Q: What is the target, and where is the binding site?

A: It is an OsmC-like protein from Acidobacteriota, possibly just one domain. The site spans several strands and the end of a neighbouring helix, mixing charged and hydrophobic side chains. Structures and outcomes here all come from computer prediction, not measurement.

Q: The target sequence is: MTAIIVISLRVTAPGPADARVSVGRRQFSIGRPVEFDDASPHVAALEYALGAVGGEVVNGLREFARRRRLPIEAVEALVTGELQDGLAYLEVIGETGRPRIRRIAIKVFVASVDDRTTRVLFDEMIERLPLVSTLREALDLDIELVLTS

The starting antibody Fv is: VH: DVQLQESGPSLVKPSQTLSLTCSVTGDSVSSGAWSWIRKFPGNRLEYMGYVARNGSPEYNPSLKSRISITRDTSKNQYYLDLNSVTTEDTATYYCANRYAEYWGQGTLVTVSA VL: DIVLTQSPATLSVTPGNSVSLSCRASQSIEIVLHWYQQKSHESPRLLIKYASIRASGIPSRFSGSGSGTDFTLSINSVETEDFGMYFCQQDLIFPFTFGGGTKLEIK

A model of the two together, with the target as the first chain:
Amino acid sequence: MTAIIVISLRVTAPGPADARVSVGRRQFSIGRPVEFDDASPHVAALEYALGAVGGEVVNGLREFARRRRLPIEAVEALVTGELQDGLAYLEVIGETGRPRIRRIAIKVFVASVDDRTTRVLFDEMIERLPLVSTLREALDLDIELVLTS
Amino acid sequence: DVQLQESGPSLVKPSQTLSLTCSVTGDSVSSGAWSWIRKFPGNRLEYMGYVARNGSPEYNPSLKSRISITRDTSKNQYYLDLNSVTTEDTATYYCANRYAEYWGQGTLVTVSA
Amino acid sequence: DIVLTQSPATLSVTPGNSVSLSCRASQSIEIVLHWYQQKSHESPRLLIKYASIRASGIPSRFSGSGSGTDFTLSINSVETEDFGMYFCQQDLIFPFTFGGGTKLEIK
């Protein structure tokens, strides 16, 4: 018997400028497609997608290290995404194409006391993360471990 | 531990295709991303592109219509093909991992009639 | 494309003195800036990654600093083996780009 975990959430449009996501009692808002700037009150859908995969990696490493009692002093990540045909997505007149994220880069900075063990653990973790596994099939997902000890 | 070695012709005629091979030892080609970088006379370096871990290539837009980067995991090699070369493609060609931590020794390719 | 501007183009120094090499990016690259050394007839050698992290085997006289658009490579007490070309490189946004280089030569 194969167990499938189903994850469900609701998305509503409470106003003209945003979508609201409800996950049980928790909520967050998604801003309009053209809100790629710091002045926007809402995070855009593509930004949430980048944050989700970056967060999976950061939290995954911390959890895998905790379970194996590997001392890790600090973890952070820099996440970038490359959107092709972004002007067509933003509906700039005369622009055509098929908008998609073609590449996501995740640079993971880890303060570690045992670099070799940390690298082995990281490689094991990466193979078990569900969002990483999914996106690797769809786009160029480039994940680099940078040890800062 | 990881070693990279370029091979291929040192002289190519204009309008032909420059074809180079990089042999990788100490790591599997399928487990990483691998790049081609060239240095022109006058010390200008250009990152030409790479083949990603999933086999997808990424090409510098300046070369997009002329460049192909491929790999053969059974031989543990990856390749550069640059078509329609001109004398302006004369350079030292390096293979390197995507992060440019490990470099081959480089091979000078001269494009001349 | 992100342009990396290195200065000075040539730096003449007497061994034992200290020097600083500059790399300036045309837009912010955060800390994603790497430094390479290339001596005559050799392949480039990674010195500093992510602005300030020395690569394995690099002597402590090499150090890097900066973030955003302004970056510096410092060499304390230059040795005769340090002469050659120095390049900065960014790999935050493709196409990845190199600076034009600084030649470090004996005075």

How are residues labelled?

A: H: and L: mark the binder's heavy and light chains, and unprefixed residues are the target's. Numbering is sequential along each chain. Each variant is compared with the parent sequence, the best design so far.

Q: The first variant is H:N54D/H:E58Y/H:Y99R/L:F94G. H:Asn54 hydrogen-bonds to the Leu139 backbone, H:Glu58 pairs with Arg102, H:Tyr99 lies against Asp142 and Glu144, and L:Phe94 grazes Glu82. Does it make the binder stickier?

A: No, it is predicted to be far less sticky, with no reliable pose. Several polar contacts are disturbed together, so no single replacement can be blamed.

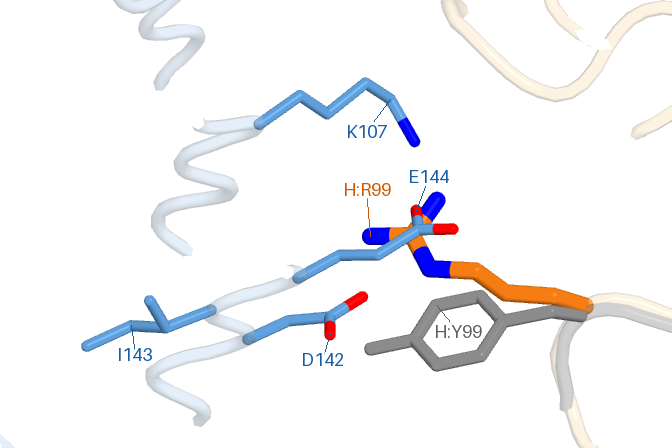
H:Y99R is overlaid on the parent pose near Lys107, Asp142 and Glu144, with the old side chain gray, the new one orange and target residues blue. Each close-up shows one of several predicted models, with close polar atoms joined by dashes; the text follows the consensus of the predictions, so the two can differ.

Q: Take H:Y99L/L:F94Y. In CDR-H3, H:Tyr99 also hydrogen-bonds to Asp142, while L:Phe94 in CDR-L3 hardly reaches the target. Would I regret ordering it?

A: Probably; predicted binding gets much worse, and the binder's placement is uncertain. Leucine cannot make that hydrogen bond, which may matter, though the other replacement could contribute.

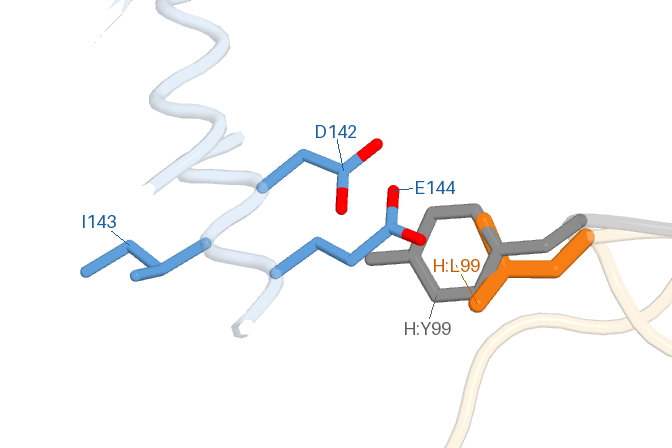
H:Y99L is shown beside Asp142, Ile143 and Glu144.

Q: L:L92A/L:F94T changes the CDR-L3 leucine resting on Thr80 and the phenylalanine near Glu82. Is binding stronger or weaker?

A: Weaker, by prediction, with no dependable pose. Shrinking both side chains may remove hydrophobic packing or support for the loop.

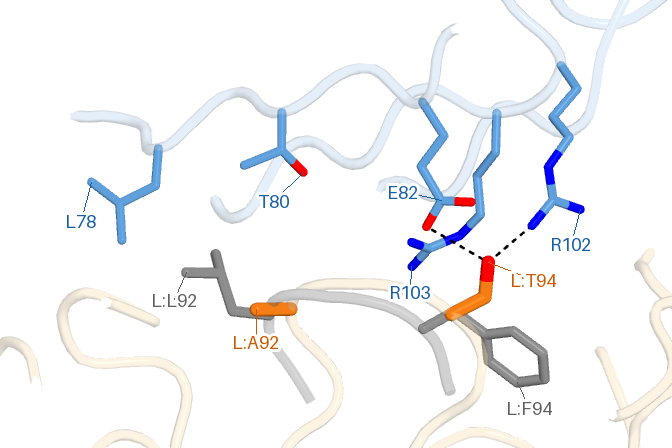
L:L92A and L:F94T appear with Leu78, Thr80, Glu82 and Arg103.

Q: In CDR-H2, H:Glu58 forms a salt bridge with Arg102 but sits close to Glu82 and Asp140. Does H:E58S make the association less stable?

A: No, the modelled association becomes more stable. H:Ser58 hydrogen-bonds to Arg102, and probably helps by keeping that partner without putting a negative charge near two acids. This variant becomes the parent sequence.

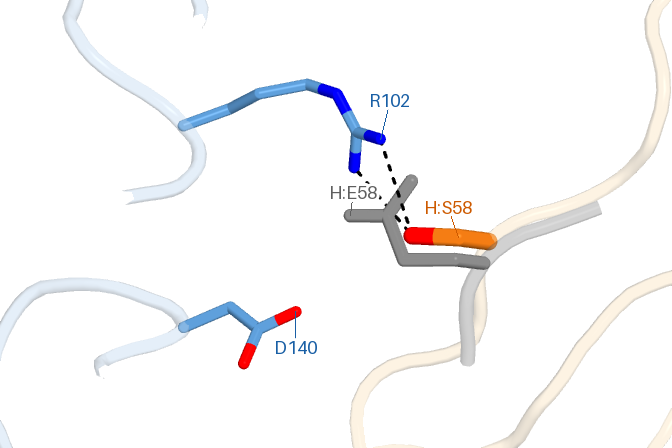
H:E58S is shown with Arg102 and Asp140.

Q: L:Tyr50 in CDR-L2 hydrogen-bonds to Lys107 and Glu144 and packs against both, plus Phe109 and Val146. How does L:Y50R affect the thermodynamic favourability of binding?

A: Computed favourability drops sharply, and no convincing pose remains. Tyrosine seems to suit this mixed patch by offering both a ring and a hydroxyl. Arginine could pair with Glu144, but lacks the ring and brings positive charge near Lys107.

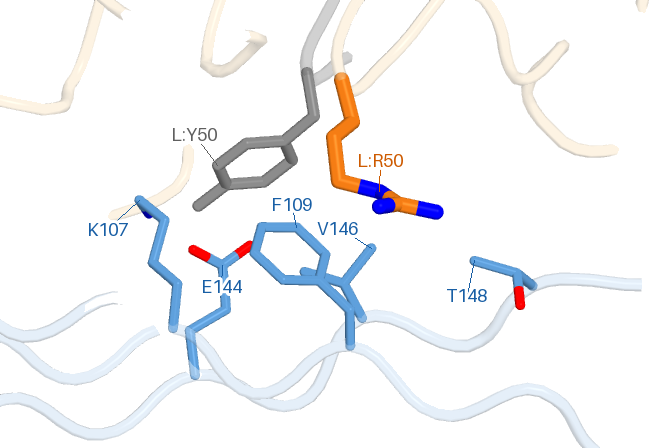
L:Y50R is shown among Lys107, Phe109, Glu144 and Val146.

Q: L:Y50K/L:I53E replaces that same tyrosine and an isoleucine skimming Val146, Leu147 and Thr148. Would ordering it give me a better binder?

A: No, a much worse one is predicted, without a trustworthy pose. Losing the tyrosine could be enough, although glutamate also looks ill suited to its largely nonpolar neighbours.

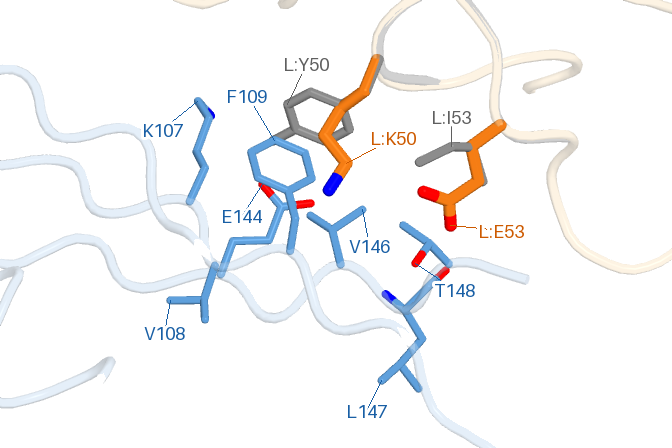
L:Y50K and L:I53E are overlaid on the parent pose near Lys107, Phe109, Glu144, Val146 and Thr148.

Q: Next is H:N54L/L:I31L/L:V32T/L:L92I. H:Asn54 bonds to the Leu139 backbone, L:Ile31 packs against Phe109, L:Val32 meets Lys107, and L:Leu92 brushes Leu78, Thr80 and Arg103. Is this stickier?

A: No, far less sticky in the prediction, which settles on no clear pose. Leucine cannot reproduce the asparagine's hydrogen bond, but the light-chain replacements may also cost something.

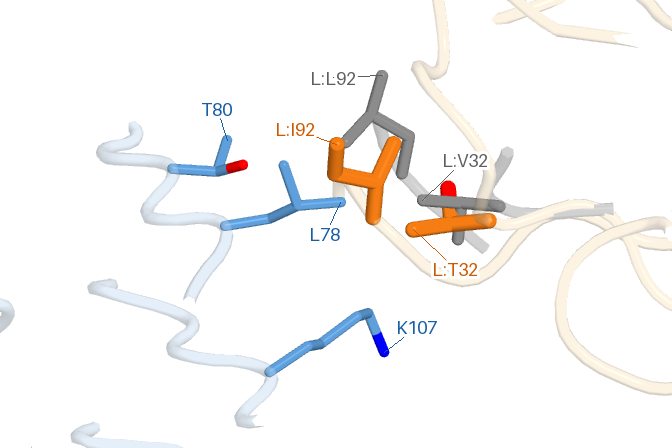
L:L92I and L:V32T are drawn with Leu78, Thr80 and Lys107.

Q: In H:S56F/L:I53L, the CDR-H2 serine has no consistent contact, and the isoleucine only skims Val146 through Thr148. Would I regret ordering it?

A: No, it improves predicted binding. H:Phe56 covers Ala138 and Leu139, L:Leu53 rests on Thr148, and H:Asn54 gains a hydrogen bond to the Arg136 backbone. Extra buried surface is a likely reason, though the two replacements are not separated. Both enter the parent sequence.

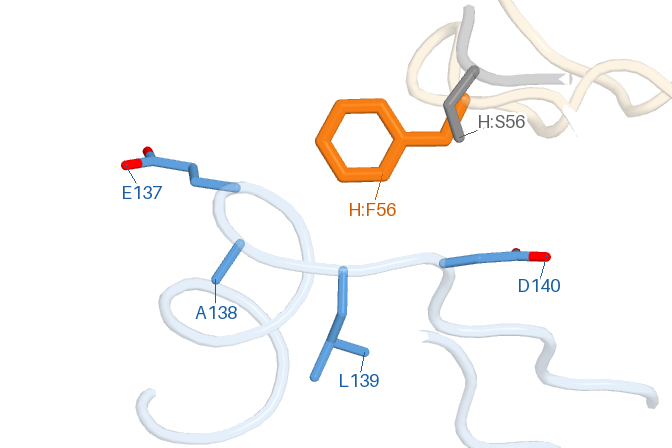
H:S56F is shown against Glu137, Ala138, Leu139 and Asp140.

Q: H:F56H/H:Y99N/L:E30D/L:Y50M changes the ring on Ala138 and Leu139, both tyrosines that meet Glu144, and a glutamate touching Leu78. Stronger or weaker?

A: Weaker, as modelled. H:His56 has no lasting contact, and H:Asn99 bonds to Glu144 instead of Asp142. L:Asp30 still touches Leu78, while L:Met50 keeps much of the packing but neither hydrogen bond. These losses apparently outweigh gains that include a salt bridge from H:Arg98 to Glu144.

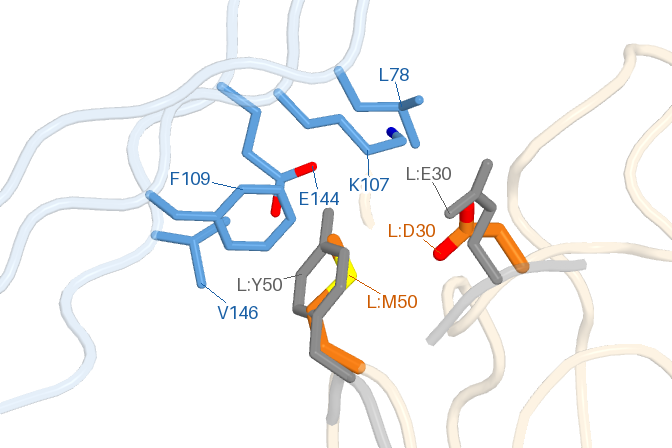
L:Y50M and L:E30D appear with Leu78, Lys107, Phe109, Glu144 and Val146.

Q: H:Arg98 in CDR-H3 pairs with Asp142 but lies near the positive Arg103 and Lys107. Does H:R98Y make the association less stable?

A: No, predicted stability is about the same. H:Tyr98 hydrogen-bonds to Arg103 and packs against Asp142, while H:Arg53 loses a salt bridge to Glu127. Relieved repulsion may balance the lost charge pairs. The parent sequence stays.

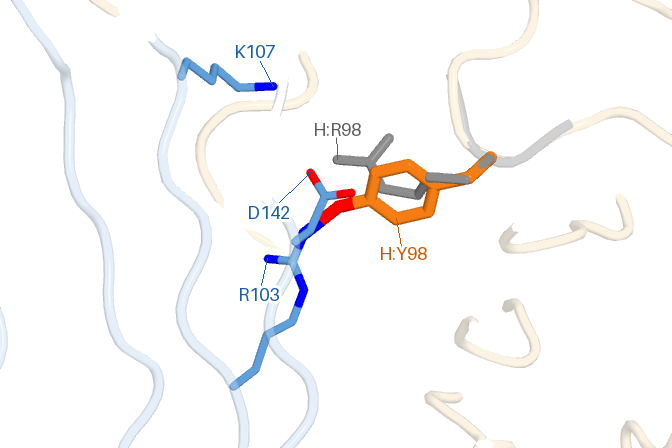
H:R98Y is shown with Arg103, Lys107 and Asp142.

Q: Consider H:P57T/H:S58E/L:E30V/L:L53I. H:Pro57 grazes Arg102, H:Ser58 bonds to it, L:Glu30 touches Leu78, and L:Leu53 meets Thr148. What happens to the favourability of binding?

A: It is essentially unaffected in the calculation, so nothing is kept. H:Thr57 makes no regular contact, L:Val30 still meets Leu78, and L:Ile53 loosens its hold. H:Glu58 regains both its salt bridge and its acidic neighbours. New contacts from H:Phe56 and H:Arg98 to Asp140 may offset that repulsion.

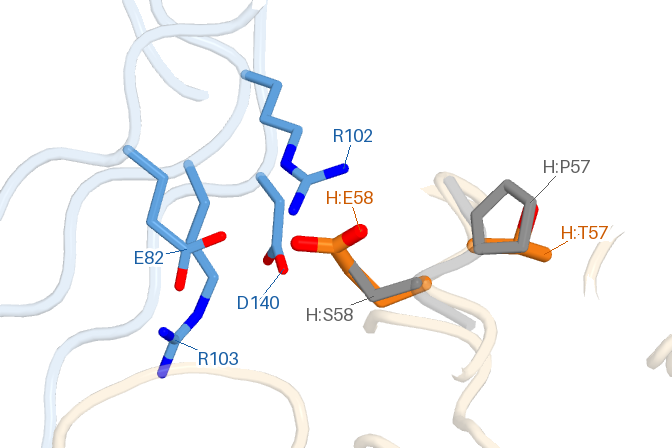
H:S58E and H:P57T are drawn near Glu82, Arg102, Arg103 and Asp140.

Q: L:I31L/L:F94I changes the CDR-L1 residue on Phe109 and the ring lightly touching Glu82, Arg102 and Arg103. Would it give me a better binder?

A: No, an equivalent one is expected, and the parent sequence stays. L:Leu31 keeps the Phe109 contact and L:Ile94 packs against Glu82 and Arg103, while heavy-chain contacts shift both ways. Both positions seem to tolerate another sizeable hydrophobic residue.

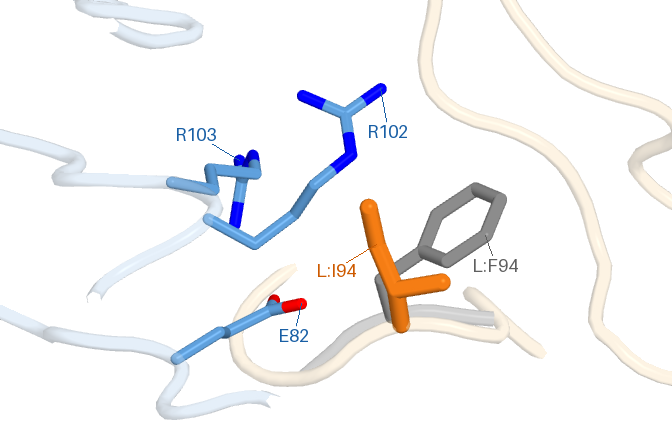
L:F94I is shown with Glu82, Arg102 and Arg103.

Q: H:F56W/H:Y99F/L:Y50R/L:F96P alters the ring on Ala138 and Leu139, the tyrosines bonded to Asp142 and Lys107, and a phenylalanine just reaching Arg103. Is it stickier?

A: No, it is predicted to be much less sticky, with no credible pose. L:Y50R was already very costly alone, so this says little about the other replacements.

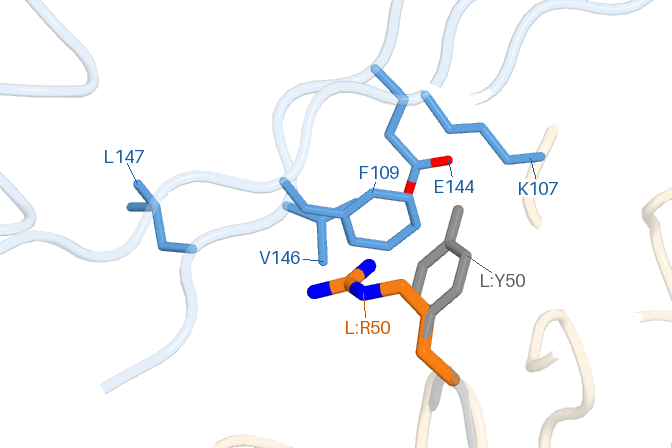
L:Y50R is overlaid on the parent pose near Lys107, Phe109, Glu144 and Val146.

Q: In H:G32N/H:A33S/H:P57T/L:I31M, the two CDR-H1 residues make no persistent contact, H:Pro57 grazes Arg102, and L:Ile31 packs against Phe109. Would I regret ordering it?

A: No, predicted binding improves, and all four are kept. H:Thr57 hydrogen-bonds to Arg102 through its backbone, L:Met31 stays on Phe109, and H:Phe56 extends to Asp140 as H:Ala52 leaves it. H:Asn32 and H:Ser33 remain out of contact. The new bond may help, but H:P57T did not form it in the earlier combination, so the credit is uncertain.

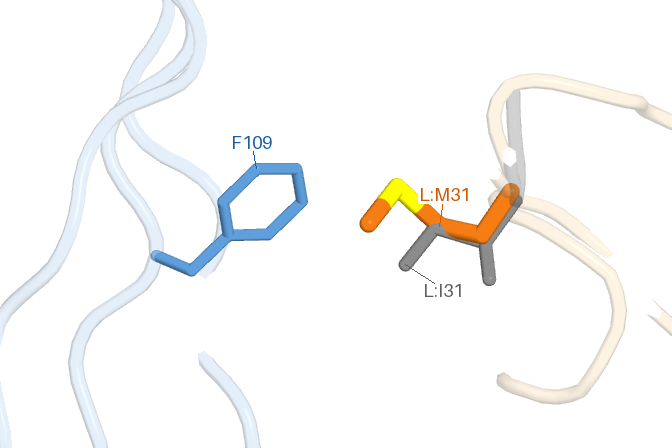
L:I31M is shown beside Phe109.

Q: Which design is best overall?

A: That last variant, carrying H:G32N/H:A33S/H:S56F/H:P57T/H:E58S/L:I31M/L:I53L. It is predicted to bind far better than the start, with moderate confidence in the interface.

Its sequence is: VH: DVQLQESGPSLVKPSQTLSLTCSVTGDSVSSNSWSWIRKFPGNRLEYMGYVARNGFTSYNPSLKSRISITRDTSKNQYYLDLNSVTTEDTATYYCANRYAEYWGQGTLVTVSA VL: DIVLTQSPATLSVTPGNSVSLSCRASQSIEMVLHWYQQKSHESPRLLIKYASLRASGIPSRFSGSGSGTDFTLSINSVETEDFGMYFCQQDLIFPFTFGGGTKLEIK

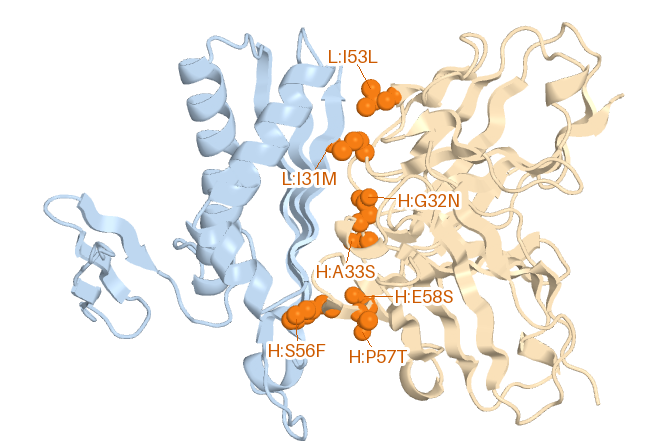
The whole final complex shows the target pale blue, the binder pale orange and side chains differing from the start as orange spheres.

Q: What does this target want from a binder?

A: The predictions favour tyrosine at L:50, spanning Lys107, Phe109, Glu144 and Val146. They also favour keeping H:Tyr99 at Asp142 and H:Asn54 at the Leu139 backbone, though these were only changed alongside other residues. H:Tyr50, bonded to Arg103 and Asp140, and L:Asp91, paired with Lys107, support the modelled interface but were never varied.

Beyond that core, the predictions lean toward phenylalanine at H:56 over Ala138 and Leu139, a small neutral hydrogen-bonding residue at H:58 for Arg102, and a hydrophobic side chain at L:31 for Phe109. Either arginine or tyrosine suits H:98. They argue against positive charge at L:50, shrinking L:92 and L:94 together, and, depending on context, an acid at H:58 beside Glu82 and Asp140.